# Fitting a nanobody to tubulin-specific chaperone A

How does a binder grip a surface that mixes charge with grease? This site on tubulin-specific chaperone A, from the yeast family Metschnikowiaceae, sets hydrophobic side chains among lysines, arginines and glutamates on helices, beside a proline-containing loop. A binder must cover the nonpolar parts without burying charges that have no partner.

Target sequence, possibly one domain of the protein: MRTAQLKLTPDMSPTPLEIKTKAVQRLLKEEQLYLKEISEQEEQLQQMRASDTDEYEIKKYEKVLDESKRMVPELKKKIQEHAKGLKSYIEDYKGDEDTSDSKALLQKCGI

Starting nanobody: EVQLVESGGGLVQAGGSLRLSCVASGIRLHLYAAAWYRQPPGNERDWVATILDDTIYYADSVKGRFTVSRDNAKNTLYLQMNSLEPEDTATYYCWDIIQEIWGQGTLVTVSS

Backbone model:
Amino acid sequence: MRTAQLKLTPDMSPTPLEIKTKAVQRLLKEEQLYLKEISEQEEQLQQMRASDTDEYEIKKYEKVLDESKRMVPELKKKIQEHAKGLKSYIEDYKGDEDTSDSKALLQKCGI
Amino acid sequence: EVQLVESGGGLVQAGGSLRLSCVASGIRLHLYAAAWYRQPPGNERDWVATILDDTIYYADSVKGRFTVSRDNAKNTLYLQMNSLEPEDTATYYCWDIIQEIWGQGTLVTVSS
């Protein structure tokens, strides 16, 4: 019974539209969280420089900030890749699912 | 470079429990968009569970026995496996849906 339902029940796993839409949503949210984290790290670094913080500790924190900054271009690249994939999927879409939320999301990405 | 690492596998008797972990060495996207798969010996990789944000999907064969959770503080995605059966014997993999990367896997062996 369960094996037959697994074979005959296409809703057992998330659909490709759900996956593609949620991936773009998550990426956009992660970009904003990283930008916020960078802003907070820049403020912290400024405070460290304005105090008696050891230069070694300042250099270590600068590396933490640099690593955070490097993630933003990678996130932007992934956003464009996944947004293009979602757009292509919707253009050929012949299923029953509502694509309006996905289309609105693509508009946010400039696509 | 981003890597996923699974851990927590081992040998367990039928009826027992194990908790698998999936940790990433970078962006924590796997906490919000990831899947667990398993590959039984000599067989293809089978889907086990998927997390998309706060929604968790399970294969019928594991529903009610397996639970996915995340701990943001530890950057870890978990698979809690209860009421284990010999048919659950497999190498278990974590898949990051967004970055499209697999971990190396962790072996679970369930003895009768």

Residues are numbered sequentially along each chain, with no antibody numbering scheme. All structures and outcomes here come from a computational model, so they are plausible but untested predictions. Each trial mutates the current lead, the best design so far, and is compared with it.

## The binder's loops and target Pro14

Trial 1. How does p.Thr50Ala alter the way the binder recognises the target?

Prediction: Recognition worsens greatly. Binder Thr50, in CDR2, rests against target Pro14, whereas alanine makes no lasting contact. Threonine's extra bulk probably supplies a close fit to the proline ring. The starting design remains the current lead.

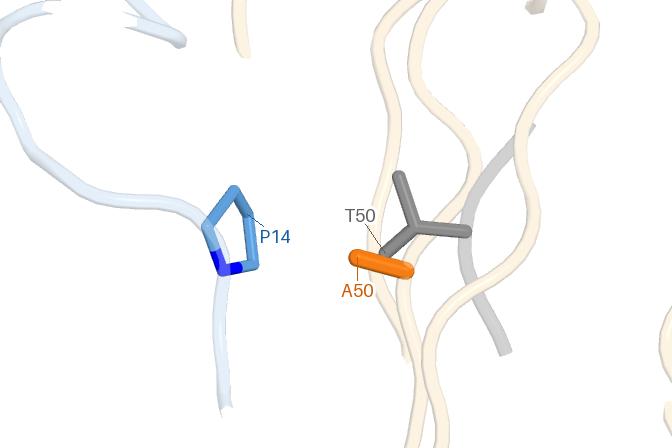
The p.Thr50Ala mutation near target Pro14, with the old side chain gray, the new one orange and the target's residues blue. In every panel, a dashed line is a polar contact in that particular model; the text follows the consensus of the predictions, so the two can differ.

Trial 2. Is binding gained or reduced with p.Ile27Leu/p.Tyr57Trp/p.Ile97Arg?

Prediction: Reduced, sharply. In the current lead, CDR1 Ile27 lies against target Met71 and Leu75, CDR2 Tyr57 meets target Pro14, and CDR3 Ile97 grazes target Ile19 and His82. The variant cannot be placed reliably on the target and is discarded. Arginine may suit that partly hydrophobic spot poorly, but no mutation is isolated.

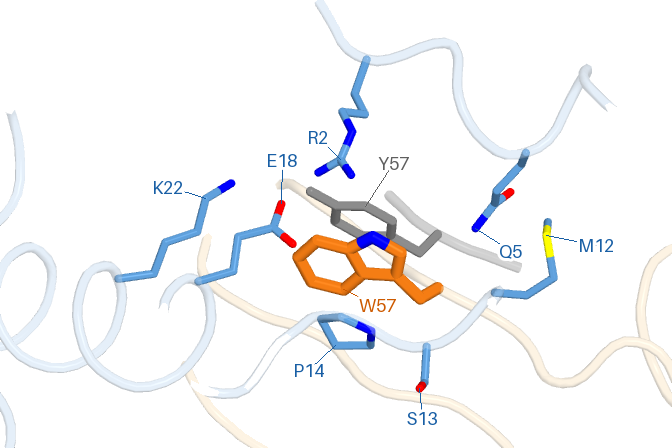
The p.Tyr57Trp mutation with nearby target residues, including Ser13, Pro14 and Glu18.

Trial 3. Can you tell whether p.Tyr32Gln loses or gains affinity relative to the current lead?

Prediction: It loses affinity. Both tyrosine and glutamine at this CDR1 position lie against target Arg26, so the contacts alone do not explain the loss. Glutamine's short, polar side chain may offer the arginine less nonpolar surface. Tyrosine stays.

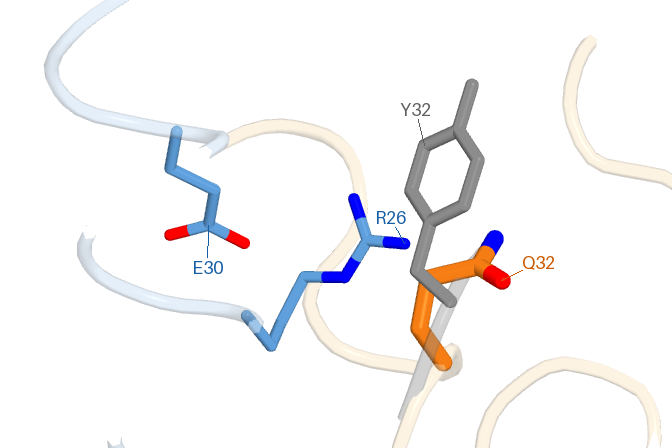
The p.Tyr32Gln mutation beside target Arg26 and Glu30.

Trial 4. How does p.Ile27Val/p.Tyr57Trp/p.Ala59Val affect recognition?

Prediction: Recognition worsens. The smaller binder Val27 gives up isoleucine's contacts with target Met71 and Leu75. Binder Trp57 keeps target Pro14 and adds Ser13, while CDR2 position 59 makes no steady contact with either side chain. The binder shifts, bringing its Arg28 against target Tyr34. The lost hydrophobic packing is one possible cause, and none of the mutations is kept.

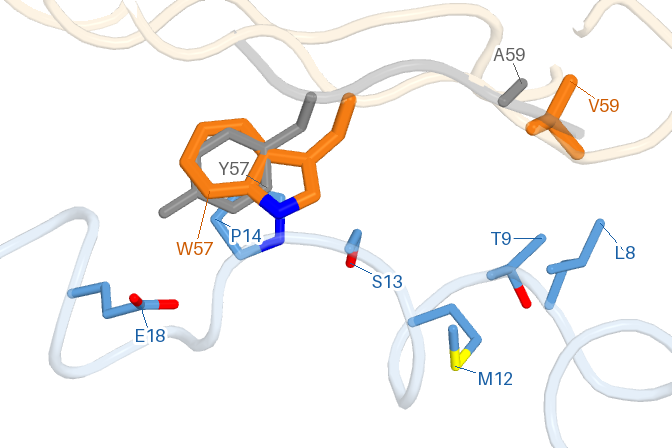
The p.Tyr57Trp/p.Ala59Val mutations near target Met12, Ser13, Pro14 and Glu18.

## The helical face around target Lys22 and Arg26

Trial 5. Does p.Ile27Met/p.Asp53Tyr/p.Tyr58Phe bring a gain or a reduction in binding?

Prediction: A large reduction. The mutations alter binder Ile27's contact with target Met71 and Leu75, remove the charge with which CDR2 Asp53 pairs with target Arg26, and change binder Tyr58, which has no steady partner. No dependable binding mode emerges. The missing salt bridge is a reasonable suspect, though the mutations cannot be separated. The current lead stands.

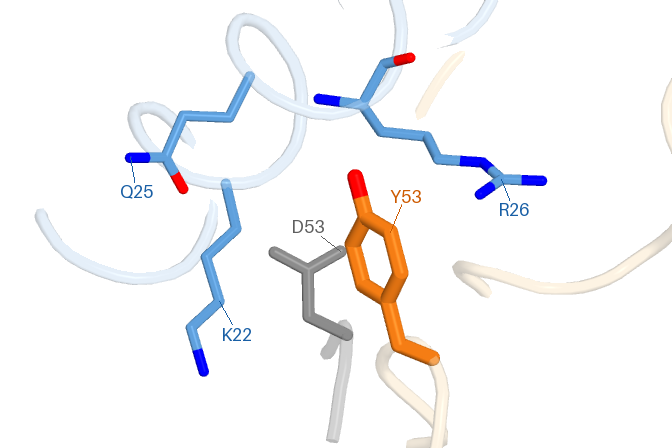
The p.Asp53Tyr mutation near target Lys22, Gln25 and Arg26.

Trial 6. Would you expect p.Ile27Val/p.Tyr32Gln/p.Leu52Glu to lose or gain affinity?

Prediction: It loses a great deal, and its position on the target is unresolved. CDR2 Leu52 normally nestles among target Pro14, Ile19 and Lys22, where glutamate would put a charge against largely nonpolar surface. Val27 and Gln32 also alter the binder's contacts with target Met71, Leu75 and Arg26, and Gln32 is unfavorable alone. The variant is dropped.

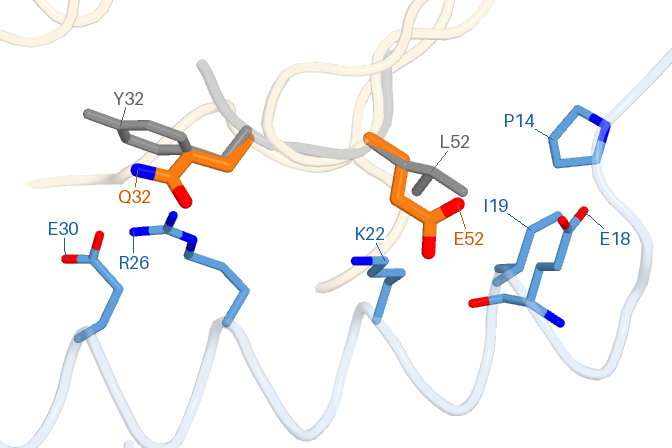
The p.Leu52Glu/p.Tyr32Gln mutations, laid onto the earlier design's pose, near target Pro14, Ile19, Lys22 and Arg26.

Trial 7. What does p.Leu29Trp/p.Leu52Met/p.Tyr58Trp do to recognition?

Prediction: Recognition worsens. In CDR1, Trp29 trades leucine's contact with target Glu30 for Met71 and Leu75. Binder Met52 keeps leucine's partners and adds target Glu18, while binder Trp58 brushes target Thr9 and Asp11. Elsewhere, binder Arg28 gains target Tyr34 and Met71, but CDR3 Ile98 leaves target Arg26. These exchanges offer no clear cause, and the current lead is retained.

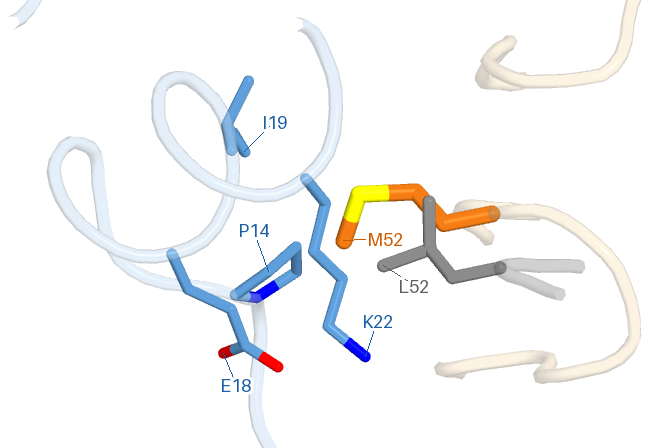
The p.Leu52Met mutation among target Pro14, Glu18, Ile19 and Lys22.

Trial 8. With p.Asp53Trp, is binding gained or reduced?

Prediction: Reduced, by a wide margin. A bulky, neutral ring replaces the binder carboxylate that pairs with target Arg26, and the model finds no trustworthy arrangement of the complex. Together with trial 5, this suggests that the basic patch prefers a small acid to an aromatic, although charge and size change together. Asp53 stays.

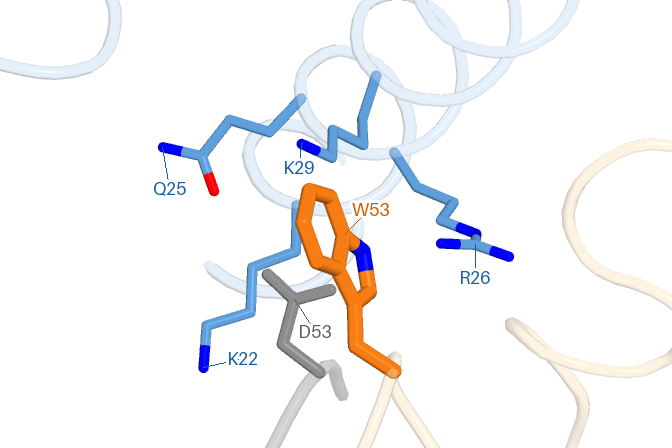
The p.Asp53Trp mutation near target Lys22, Gln25, Arg26 and Lys29.

Trial 9. Could you say whether p.Tyr32Lys/p.Ala33Leu/p.Gln99Glu loses or gains affinity?

Prediction: It gains affinity. In CDR1, Ala33 has no steady partner, but leucine reaches target Lys22, Ala23 and Arg26, plausibly filling space against their nonpolar portions. In CDR3, Glu99 turns glutamine's glancing contact with target Lys78 into a salt bridge. Binder Lys32 still lies against target Arg26, despite bringing like charges close. Binder Leu52 loses target Ile19, and binder Ile98 loses target Arg26. The credit belongs to the combination, which becomes the current lead.

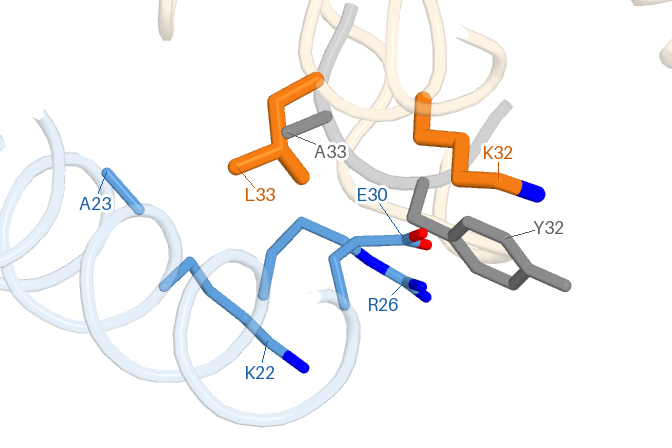
The p.Tyr32Lys/p.Ala33Leu mutations beside target Lys22, Ala23, Arg26 and Glu30.

Trial 10. How is recognition altered by p.Leu33Ile/p.Leu52Tyr/p.Tyr57Asp?

Prediction: Recognition becomes much worse. Binder Ile33 keeps target Arg26 but loses Lys22 and Ala23. Binder Tyr52 keeps target Lys22 but loses Pro14, and binder Asp57 loses tyrosine's hold on target Ser13 and Pro14. Binder Thr50 also leaves that proline. A new salt bridge from binder Asp53 to target Lys29 apparently cannot offset so much lost packing. The current lead is unchanged.

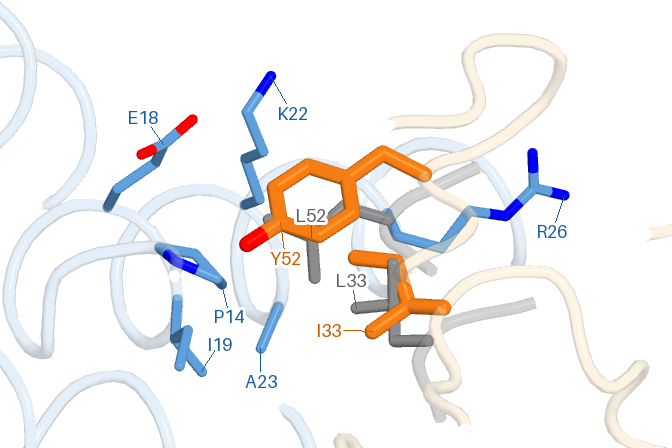
The p.Leu52Tyr/p.Leu33Ile mutations near target Pro14, Lys22, Ala23 and Arg26.

Trial 11. Is binding gained or reduced with p.Lys32Arg/p.Leu52Phe/p.Ile98Met?

Prediction: Greatly reduced, with no reliable placement of the binder. In the current lead, Lys32 borders target Arg26 and Leu52 meets target Pro14 and Lys22. Binder Ile98 sits against target Ala23 and Leu27, with a backbone hydrogen bond to His82. Each replacement keeps the chemical class but changes shape, so a disturbed fit is plausible. None is kept.

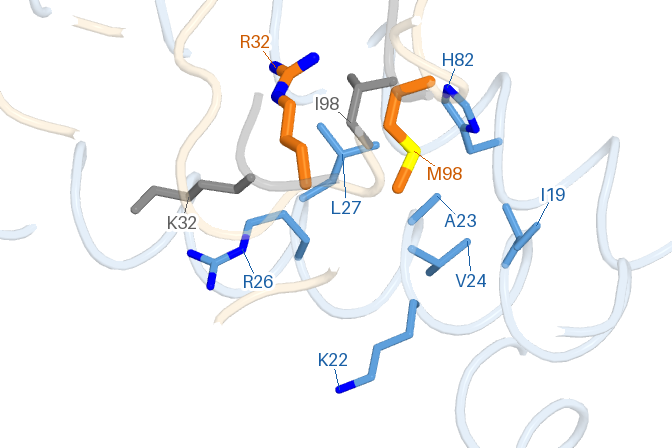
The p.Ile98Met/p.Lys32Arg mutations, laid onto the earlier design's pose, near target Ala23, Arg26, Leu27 and His82.

Trial 12. Can you tell whether p.Leu33Phe/p.Tyr57Ala/p.Glu99Asn loses or gains affinity?

Prediction: It loses affinity heavily. Binder Phe33 retains leucine's partners, but Ala57 keeps only target Ser13, losing Pro14, and Asn99 cannot form the salt bridge to target Lys78. The binder moves: its Lys32 leaves target Arg26 and its Leu52 leaves target Lys22. Framework Tyr37 and neighboring Trp95 now meet target Leu6, and binder Glu44 pairs with target Lys7. These seem poor substitutes, and the variant is set aside.

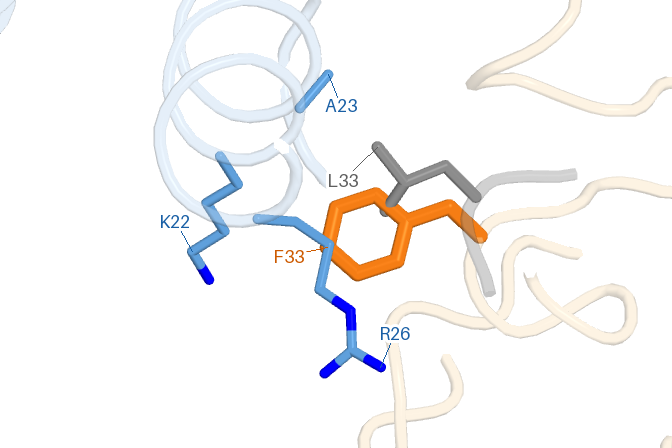
The p.Leu33Phe mutation beside target Lys22, Ala23 and Arg26.

## The flanks of the interface

Trial 13. How does p.Glu99Phe change the binder's recognition of the target?

Prediction: Recognition is essentially unchanged. Binder Glu99's salt bridge to target Lys78 gives way to a faint touch from phenylalanine. The charge pair therefore seems dispensable, perhaps because water competes for both partners. Glu99 stays, since the mutation offers no clear advantage.

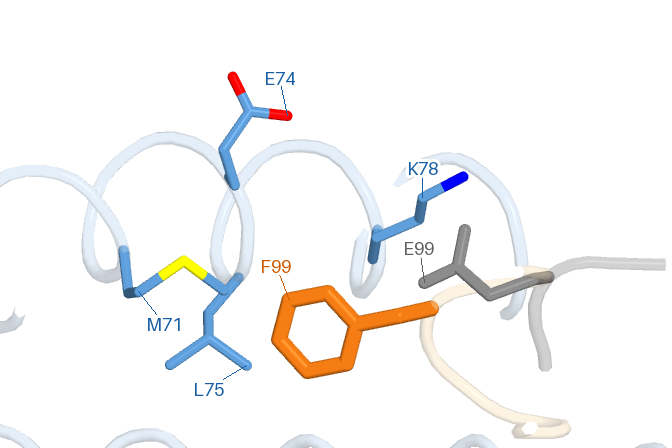
The p.Glu99Phe mutation near target Glu74, Leu75 and Lys78.

Trial 14. Does p.Tyr57Gly increase or reduce binding?

Prediction: It reduces binding. Binder Tyr57 covers target Ser13 and Pro14, whereas glycine only skims target Leu8. Aromatic rings pack well against proline, so losing that surface probably matters, although glycine may also loosen CDR2. Tyr57 is retained.

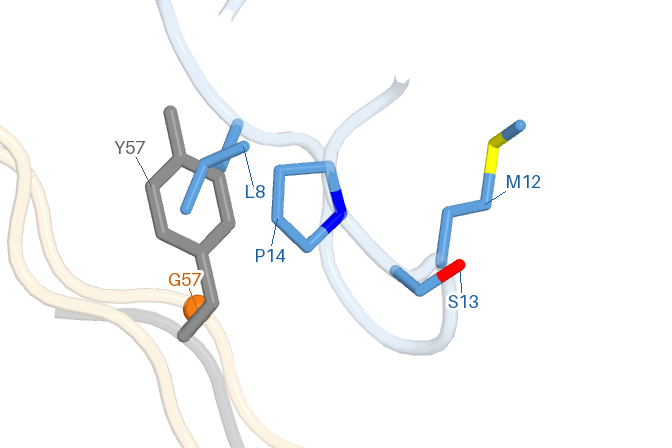
The p.Tyr57Gly mutation near target Leu8, Met12, Ser13 and Pro14.

Trial 15. Would you expect p.Leu29Arg to lose or gain affinity against the current lead?

Prediction: Neither, to any clear degree. Binder Arg29 lies against target Glu30 much as leucine does, and no salt bridge appears despite the opposite charges. The arginine's hydrocarbon stem may simply stand in for leucine. Leu29 stays.

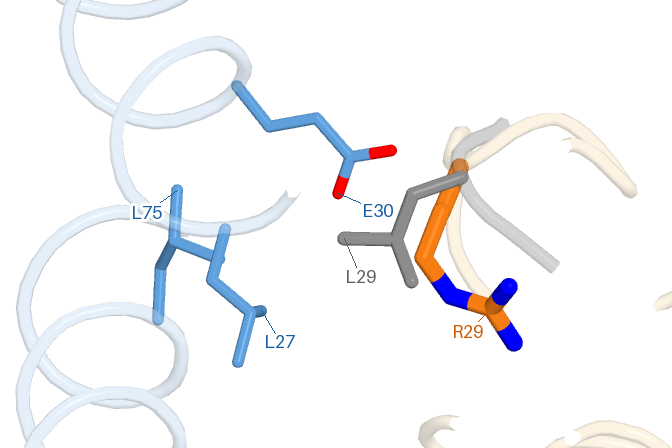
The p.Leu29Arg mutation near target Leu27, Glu30 and Leu75.

Trial 16. How does p.Arg28Gly alter recognition?

Prediction: Recognition improves. CDR1 Arg28 only grazes target Tyr34, and glycine only grazes target Met71, so the benefit seems indirect. Binder Leu29 now reaches target Met71 and Leu75. Binder Lys32 gains target Glu30 and escapes the close like-charge encounter with Arg26, although binder Leu52 loses target Lys22. Glycine's flexibility and small size may let the loop settle more closely. The mutation is kept.

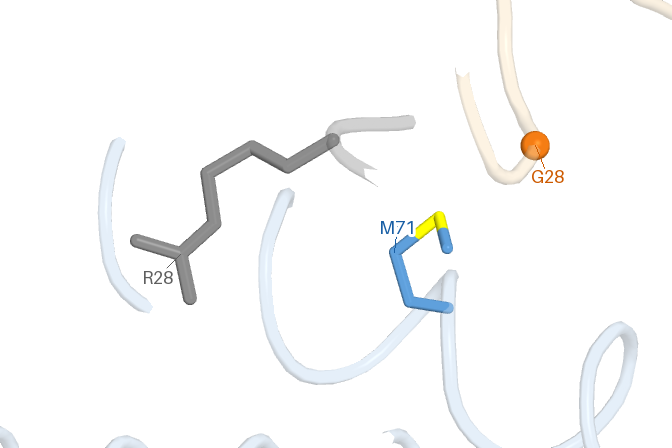
The p.Arg28Gly mutation near target Met71, with the old binder laid onto the new pose.

## The whole interface

The best design carries p.Arg28Gly/p.Tyr32Lys/p.Ala33Leu/p.Gln99Glu. It is predicted to bind far better than the starting nanobody, with a confidently modelled interface.

Final sequence: EVQLVESGGGLVQAGGSLRLSCVASGIGLHLKLAAWYRQPPGNERDWVATILDDTIYYADSVKGRFTVSRDNAKNTLYLQMNSLEPEDTATYYCWDIIEEIWGQGTLVTVSS

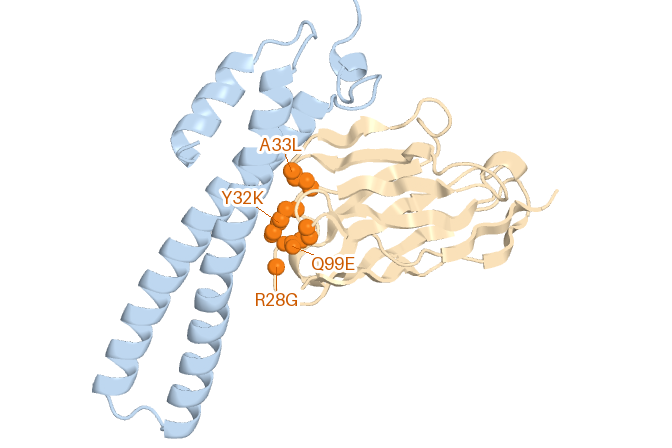
The whole final complex, with the target pale blue, the binder pale orange and the side chains that differ from the start as orange spheres.

What does this target want from a binder? The predictions favor close packing around target Pro14, supplied by binder Trp47, Thr50, Leu52 and Tyr57. Single mutations support threonine at 50 and a substantial side chain at 57, where the final tyrosine also hydrogen-bonds to target Glu18.

On the helical face, they favor a small acid at binder position 53, which finally pairs with target Lys22 and Arg26. Beside it, aliphatic Leu33 and Ile98 cover target Ala23 and its neighbors, and Ile98's backbone bonds to target His82, though neither side chain is tested alone. Binder Lys32 spans target Arg26 and Glu30, while glycine at 28 appears to help Leu29 reach target Met71 and Leu75. Binder position 99 looks more tolerant, as does 29 before the glycine is introduced.

The predictions argue against shrinking the side chains around the proline, putting an aromatic at 53 or using glutamine at 32. Every variant replacing Leu52 also fares worse, always alongside other mutations. Above all, they discourage trading established packing for new contacts or salt bridges at the edges.